# Side-chain swaps in a minibinder against a SAM-dependent methyltransferase

The target is a SAM-dependent methyltransferase from Cyanophyceae.

Target sequence: MILRPMIWKFLLFTASFSGLLLTSCAQQVTSQQNSEVPSKTVQVQQTTPATKPQEKTPDVVYVPTPPEVVDKMLEVAKVGKNDILYDLGSGDGRIPIAAAKKFGTQGTGIDIDPERIKEANENAKKQGVSDKVKFLQQDLFKSDFSKATVVTLYLLPELNVKLRSQLFQQLKPGTRIVSHAFDMGDWKPEKTLNVNGRTVYYWTIPKQIPANLRNNTPSS

Starting binder sequence: DDESAFDEFLRMSYKEFRAYQREMARLARERGVDFDDLMRLVHKVMKQPGANEETFERYFNKHFN

Predicted structure:
């Protein structure tokens, strides 16, 4: 059976949005001084004289993990200074940044969207943790996160299932996995927590892949 | 040949998943529903044989209304 992916069917459900969703997000009047002059390569992003974008309508496709959920994720995973945290689908960088601020944890965020990477880098700078976190523009399914001692996720359920074999392949036994909202299909979590109506799931990488998961490769 | 719509969905590129995620977040906001609940519902419906626009609309209305 050759059908288009169901994603197109759900996209056909989306009514034309035209003007219905106006959100006032907190205005971000960032009056920034541009005081450096790197003169060699174009590794410096353009400074713009327009320093006052008024109110931007928030991009509704960006749904970040609430701060209290971030705190619980870090708590349940027992994140500490000696951990190496990877956030897969890192968005505005809030999870690696929070770990760095609270515990001094080194962290890496991976996101395919260059706008999210730019935002995350700006946030890390504002929070004073640029020396502890970095953000990579990459396809997470082609990324190397084998150094991680903790992995954090807020991915669609289908992406978690697709990612699962890569987690088993790359990560050492005992590496801690924590996911906001969405589980890993047949891989039963060791803990399930509620935080103000939000769900947090927790696993550790086992020494041997459970038998029921050996038949759940994405290719079958 | 018991491939589900879910299995077809797993063949999408990550970039296509991110575009899909953006559109579903827009739908959730437009309809005034929780994004996480919406995505759990979509996941459940997507795994059913023969899932289509009509079945999704029916489940959506029952779940959120």

No binding measurements enter this account; every structure and outcome is a prediction.

1. Given Ala19Glu/Gln21Arg, both in the binder's second helix, binding is expected to improve. Ala19 has no steady partner, whereas Glu19 rests against target Trp8. Arg21 keeps the glutamine's packing against target Leu156 and adds a hydrogen bond to the backbone of target Val63, plausibly through its longer reach. The pose shifts, and binder Asp36 gains a hydrogen bond to target His180. Neither swap can be credited alone, and both enter the template, the best design so far, on which each step builds.

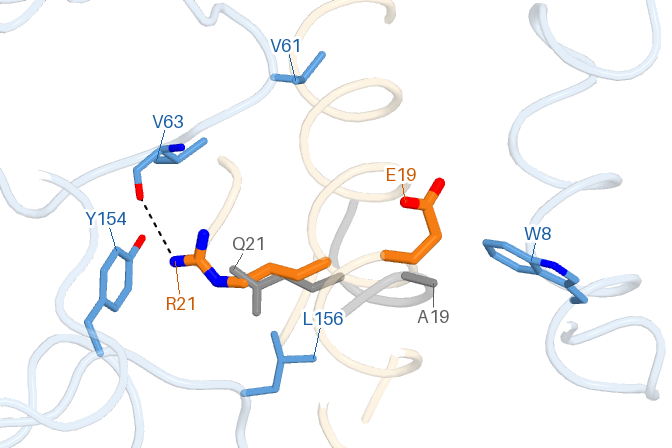
Ala19Glu/Gln21Arg with target Trp8, Val61, Val63, Tyr154 and Leu156, showing old side chains in gray, new ones in orange and target residues in blue. In every panel, a dashed line is a polar contact in that particular model; a bond that most other predictions lack is treated as absent in the text.

2. Tyr14Arg/Glu57Tyr is predicted to underperform the template by a wide margin and is discarded. Tyr14, in helix 2, lies among target Ile112, Asp139, Leu140, Phe141 and Leu159, while Glu57, in helix 4, touches target Phe17. The variant cannot be placed reliably. Arginine probably suits that largely hydrophobic pocket poorly, although the second swap may contribute.

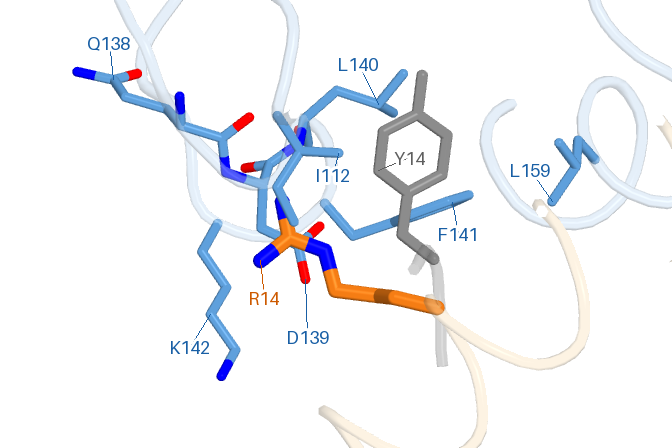
Tyr14Arg on the template's pose, among target residues including Ile112, Asp139, Phe141 and Leu159.

3. Ser4Thr can be regarded as an upgrade to predicted binding and is carried forward. This loop position near the binder's N-terminus makes no lasting target contact with either side chain, so the contacts do not explain the gain.

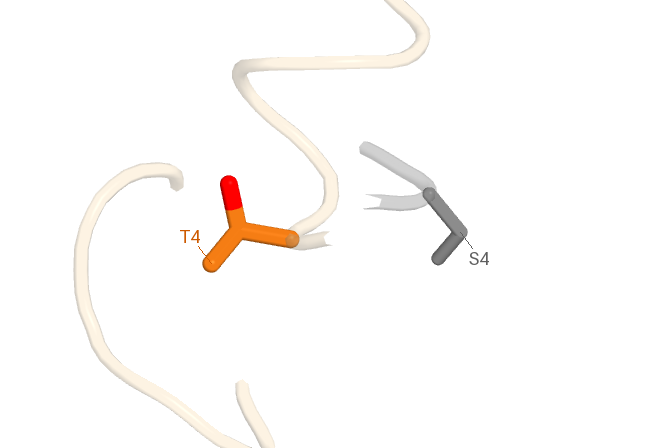
Ser4Thr, with no target residue near enough to draw.

4. Relative to the template, Phe9Met/Asn52Asp is computed to bind better, and both swaps stay. In helix 1, Met9 meets target Ile7 and Glu158 as phenylalanine does, while loop residue 52 gives up a marginal contact with target Phe10. Binder Phe6 gains packing against target Val161 and binder Met12 against target Ile7, though some packing is lost elsewhere. Flexible methionine may let its neighbours settle, but its effect is not isolated.

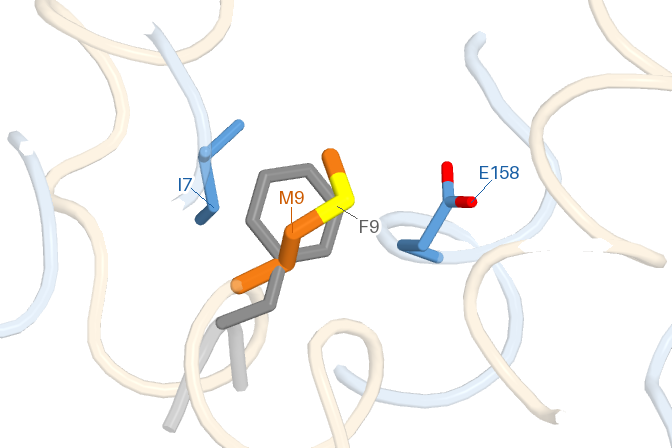
Phe9Met beside target Ile7 and Glu158.

5. Phe56Asp seems to diminish predicted affinity and is dropped. Phe56, in helix 4, only grazes target Phe10, and Asp56 only grazes target Met6. The binder moves, however, and its Met9 and Met12 both lose target Ile7. Replacing an aromatic ring with a charge may disturb the binder's own packing and so act indirectly.

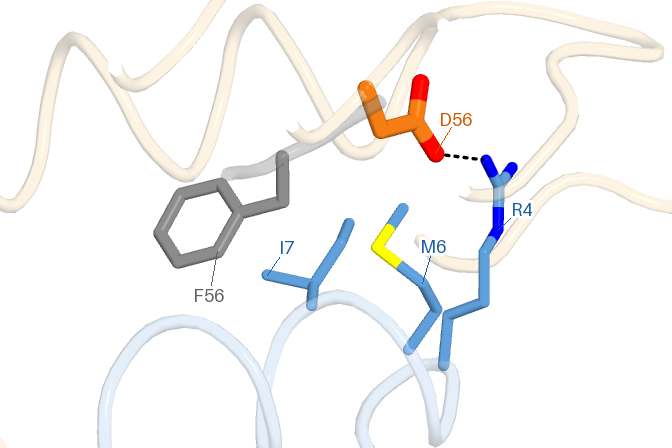
Phe56Asp near target Arg4, Met6 and Ile7.

6. With Ala5Gly/Met12Trp, stronger binding is expected, and the pair joins the template. Position 5, in helix 1, has no steady contact before or after. Loop residue 12 loses its packing against target Ile7 but retains its backbone hydrogen bond to target Lys162. In the adjusted pose, binder Phe17 reaches target Phe141 and Lys162, and binder Arg21 bonds to the backbone of target Leu155. The benefit may come from better seating of helix 2, through either swap.

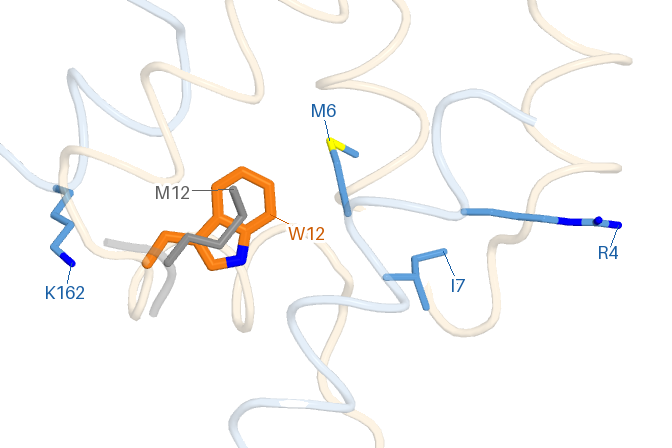
Met12Trp with target Arg4, Met6, Ile7 and Lys162.

7. Glu3Pro/Asp34Asn is predicted to fall short of the template and is not kept. Loop position 3 has no stable partner in either form. Asp34, in the loop before helix 3, forms a salt bridge with target Arg198, which neutral Asn34 merely brushes. The lost charge pairing is the likelier cause, though proline could also contribute to the accompanying change of pose.

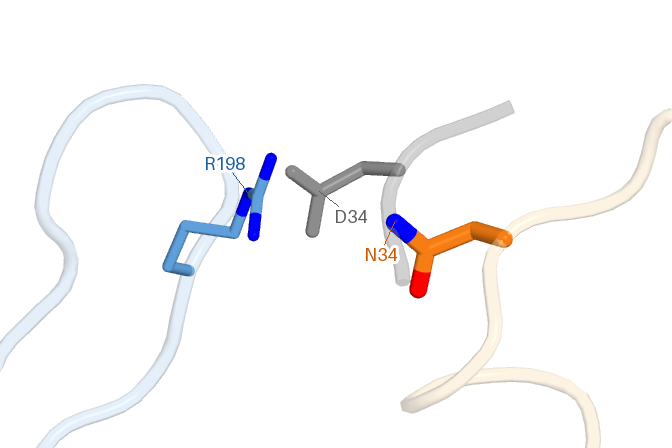
Asp34Asn beside target Arg198.

8. Tyr20Leu/His43Ser amounts to a downgrade in modelled binding, so the template stands. Tyr20, in helix 2, lies against target Met6 and Leu156, and leucine holds neither. In helix 3, Ser43 preserves the histidine's contact with target Pro157 and hydrogen bond to target Glu158, but no longer packs against that glutamate. Both smaller side chains cover less of the target, which probably accounts for the decline.

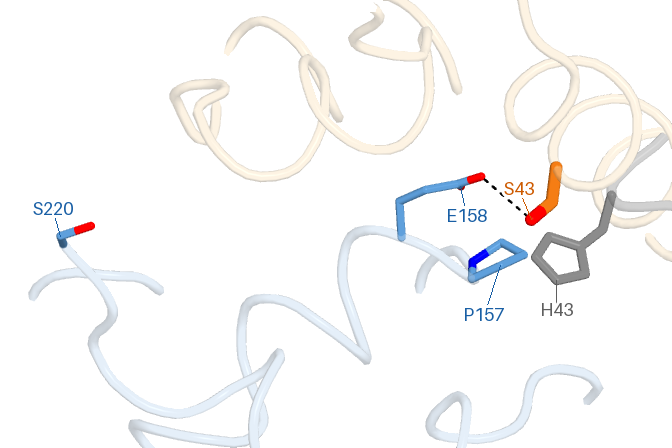
His43Ser with target Pro157, Glu158 and Ser220.

9. Compared with the template, Ala25Gly is computed to be about equivalent and is not adopted. The alanine methyl in helix 2 rests on target Val61, which glycine scarcely reaches. This small contact appears to contribute little.

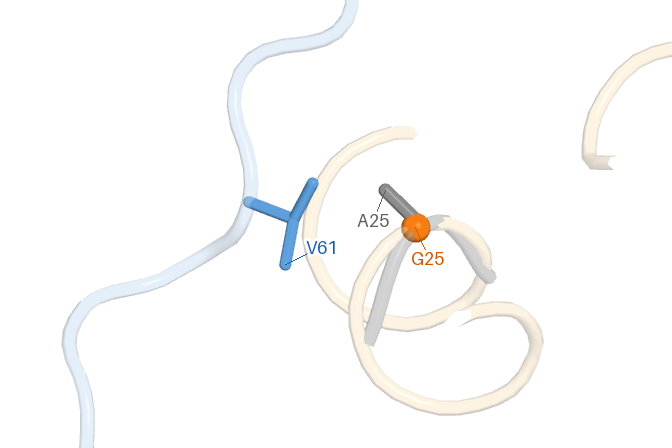
Ala25Gly beside target Val61.

10. Glu19Met/Glu53Ala seems to leave predicted affinity roughly intact, and the template is unchanged. Glu19, by now in a salt bridge with target Lys9, gives way to a methionine that skims target Phe10. In helix 4, Ala53 meets target Trp8, where the glutamate has no steady contact, and binder Tyr20 and Met24 gain target Phe10. Either the salt bridge matters little or the new packing offsets its loss.

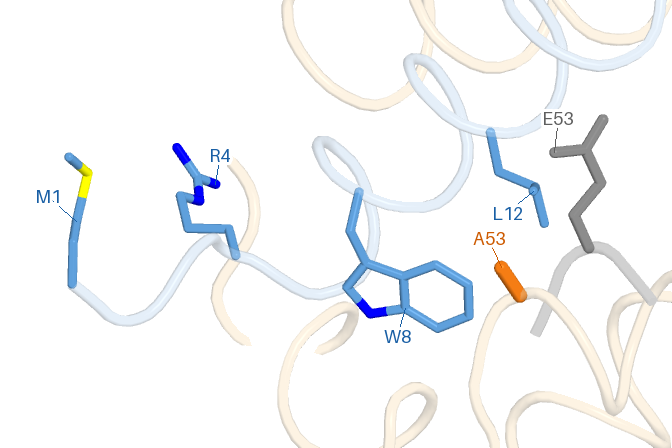
Glu53Ala with target Met1, Arg4, Trp8 and Leu12.

11. Given Asp36Trp/Glu53Asp, binding is expected to be greatly diminished, and the pair is rejected. Asp36, in helix 3, hydrogen-bonds to target Tyr154 and His180, touches target Ala181 and pairs with target Arg198. No dependable pose emerges for the variant. Bulky, uncharged tryptophan could hardly reproduce this polar network, making it a likelier cause than the conservative swap at the unengaged position 53.

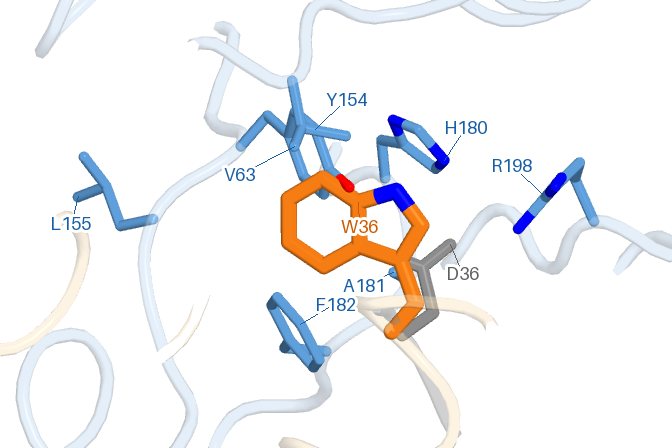
Asp36Trp on the template's pose, among target residues including Tyr154, His180, Ala181 and Arg198.

12. Glu19Leu/Phe35Tyr is predicted to underperform the template and is set aside. Leu19 trades the salt bridge with target Lys9 for a faint contact with target Trp8. Tyr35, in helix 3, keeps the phenylalanine's partners, target Val63 and Tyr154, but the pose changes, breaking the hydrogen bonds from binder Arg21 to target Leu155 and binder Asp36 to target His180. Since step 10 tolerates losing Glu19, the added hydroxyl is suspect, though not tested alone.

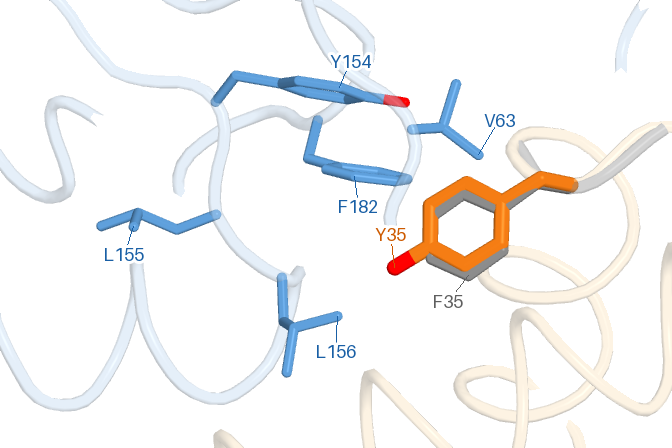
Phe35Tyr with target Val63, Tyr154, Leu155, Leu156 and Phe182.

13. Glu16Phe/Arg26Val represents a severe downgrade in predicted binding and is discarded. Both positions lie in helix 2, where Glu16 has no regular partner and Arg26 only grazes target Val61. The variant has no trustworthy pose, and these sparse contacts do not explain so large a loss.

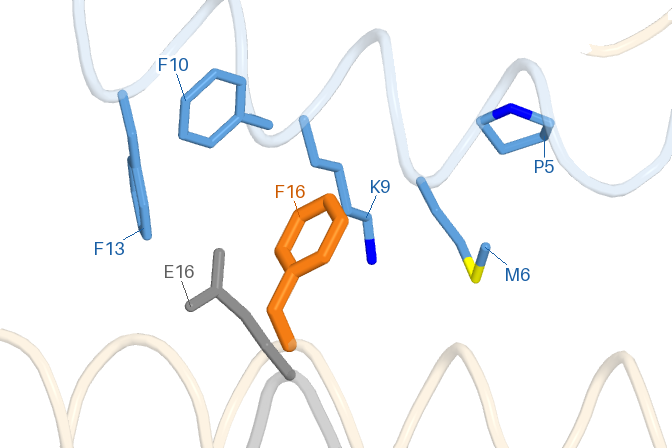
Glu16Phe on the template's pose, near target Pro5, Met6, Lys9, Phe10 and Phe13.

14. Against the template, Arg21Ile is computed to bind far worse, so arginine stays. Isoleucine packs against target Tyr62 and Leu156, but its side chain cannot donate the hydrogen bonds to the backbone of target Val63 and Leu155. As the binder shifts, its Tyr14, Lys15 and Phe17 lose target Asp139, Ile112 and Phe141, respectively. This single swap suggests that arginine's bonds position helix 2 in a way that packing alone cannot.

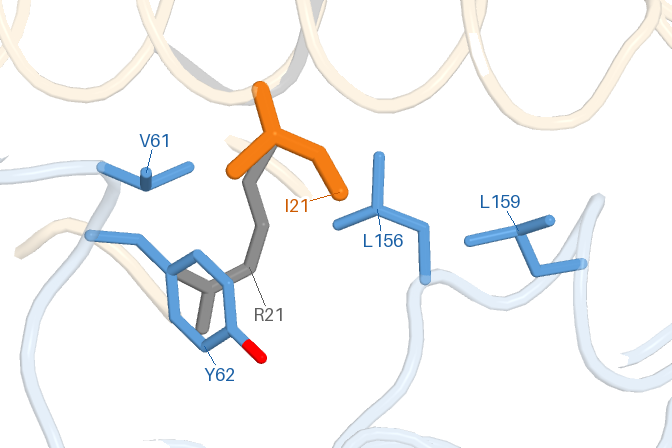
Arg21Ile with target Val61, Tyr62, Leu156 and Leu159.

15. Glu8Ala/Glu53Gln appears to leave modelled affinity about the same and is not carried forward. Position 8, in helix 1, remains without a steady partner, while Gln53 gains contact with target Arg4 and Trp8. As in step 10, added packing against the target's N-terminal segment brings no evident net benefit.

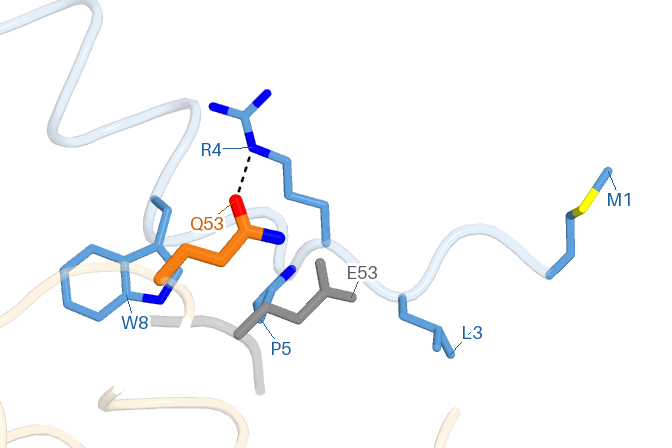
Glu53Gln with target Met1, Leu3, Arg4, Pro5 and Trp8.

16. With Tyr14Arg/Arg21Val, much weaker binding is expected, and the template is retained. The variant cannot be positioned with confidence. It lacks both the ring that occupies the pocket around target Phe141 and the side chain that bonds to the backbone of target Val63 and Leu155. The result agrees with steps 2 and 14, although the two losses cannot be separated.

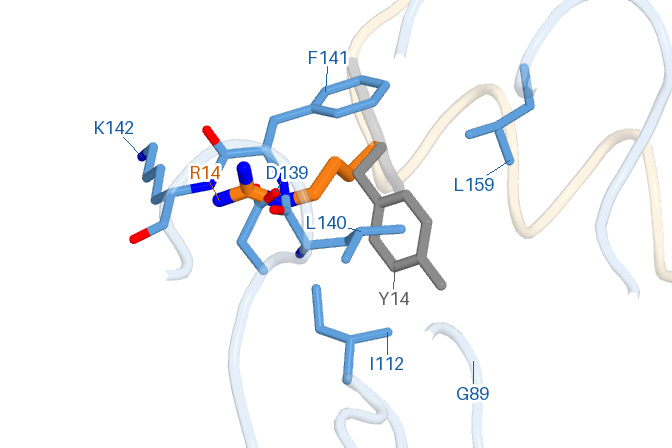
Tyr14Arg on the template's pose, with target residues including Gly89, Ile112, Phe141 and Leu159.

The best design is the template from step 6, which carries Ser4Thr/Ala5Gly/Phe9Met/Met12Trp/Ala19Glu/Gln21Arg/Asn52Asp and is predicted to bind far better than the starting design.

Final binder sequence: DDETGFDEMLRWSYKEFREYRREMARLARERGVDFDDLMRLVHKVMKQPGADEETFERYFNKHFN

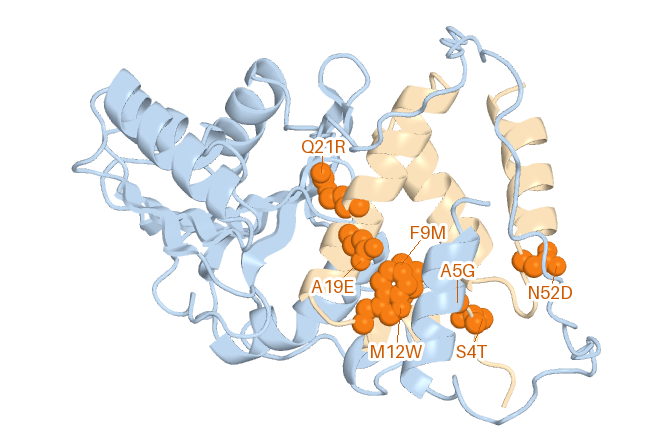
The final complex, with the target pale blue, the binder pale orange and side chains that differ from the start as orange spheres.

The predictions favor a binder anchored through helices 2 and 3. The clearest preference is for arginine at position 21, a long hydrogen-bond donor that reaches the target backbone at Val63 and Leu155. Paired swaps suggest, less directly, that the binder needs aromatic Tyr14 in the pocket around target Ile112, Phe141 and Leu159, small, acidic Asp36 at target Tyr154, His180 and Arg198, and a second carboxylate at position 34. They also support keeping the rings of binder Tyr20, Phe35 and His43 against target Leu156, Val63 and Glu158, respectively.

The predictions disfavor designs with arginine at binder position 14, a branched hydrophobic residue at 21, tryptophan at 36 or aspartate at 56, as well as the combined hydrophobic replacement of Glu16 and Arg26. Binder positions 8, 19, 25 and 53 appear more tolerant, and extra contact with the target's N-terminal segment does not in itself promise stronger predicted binding.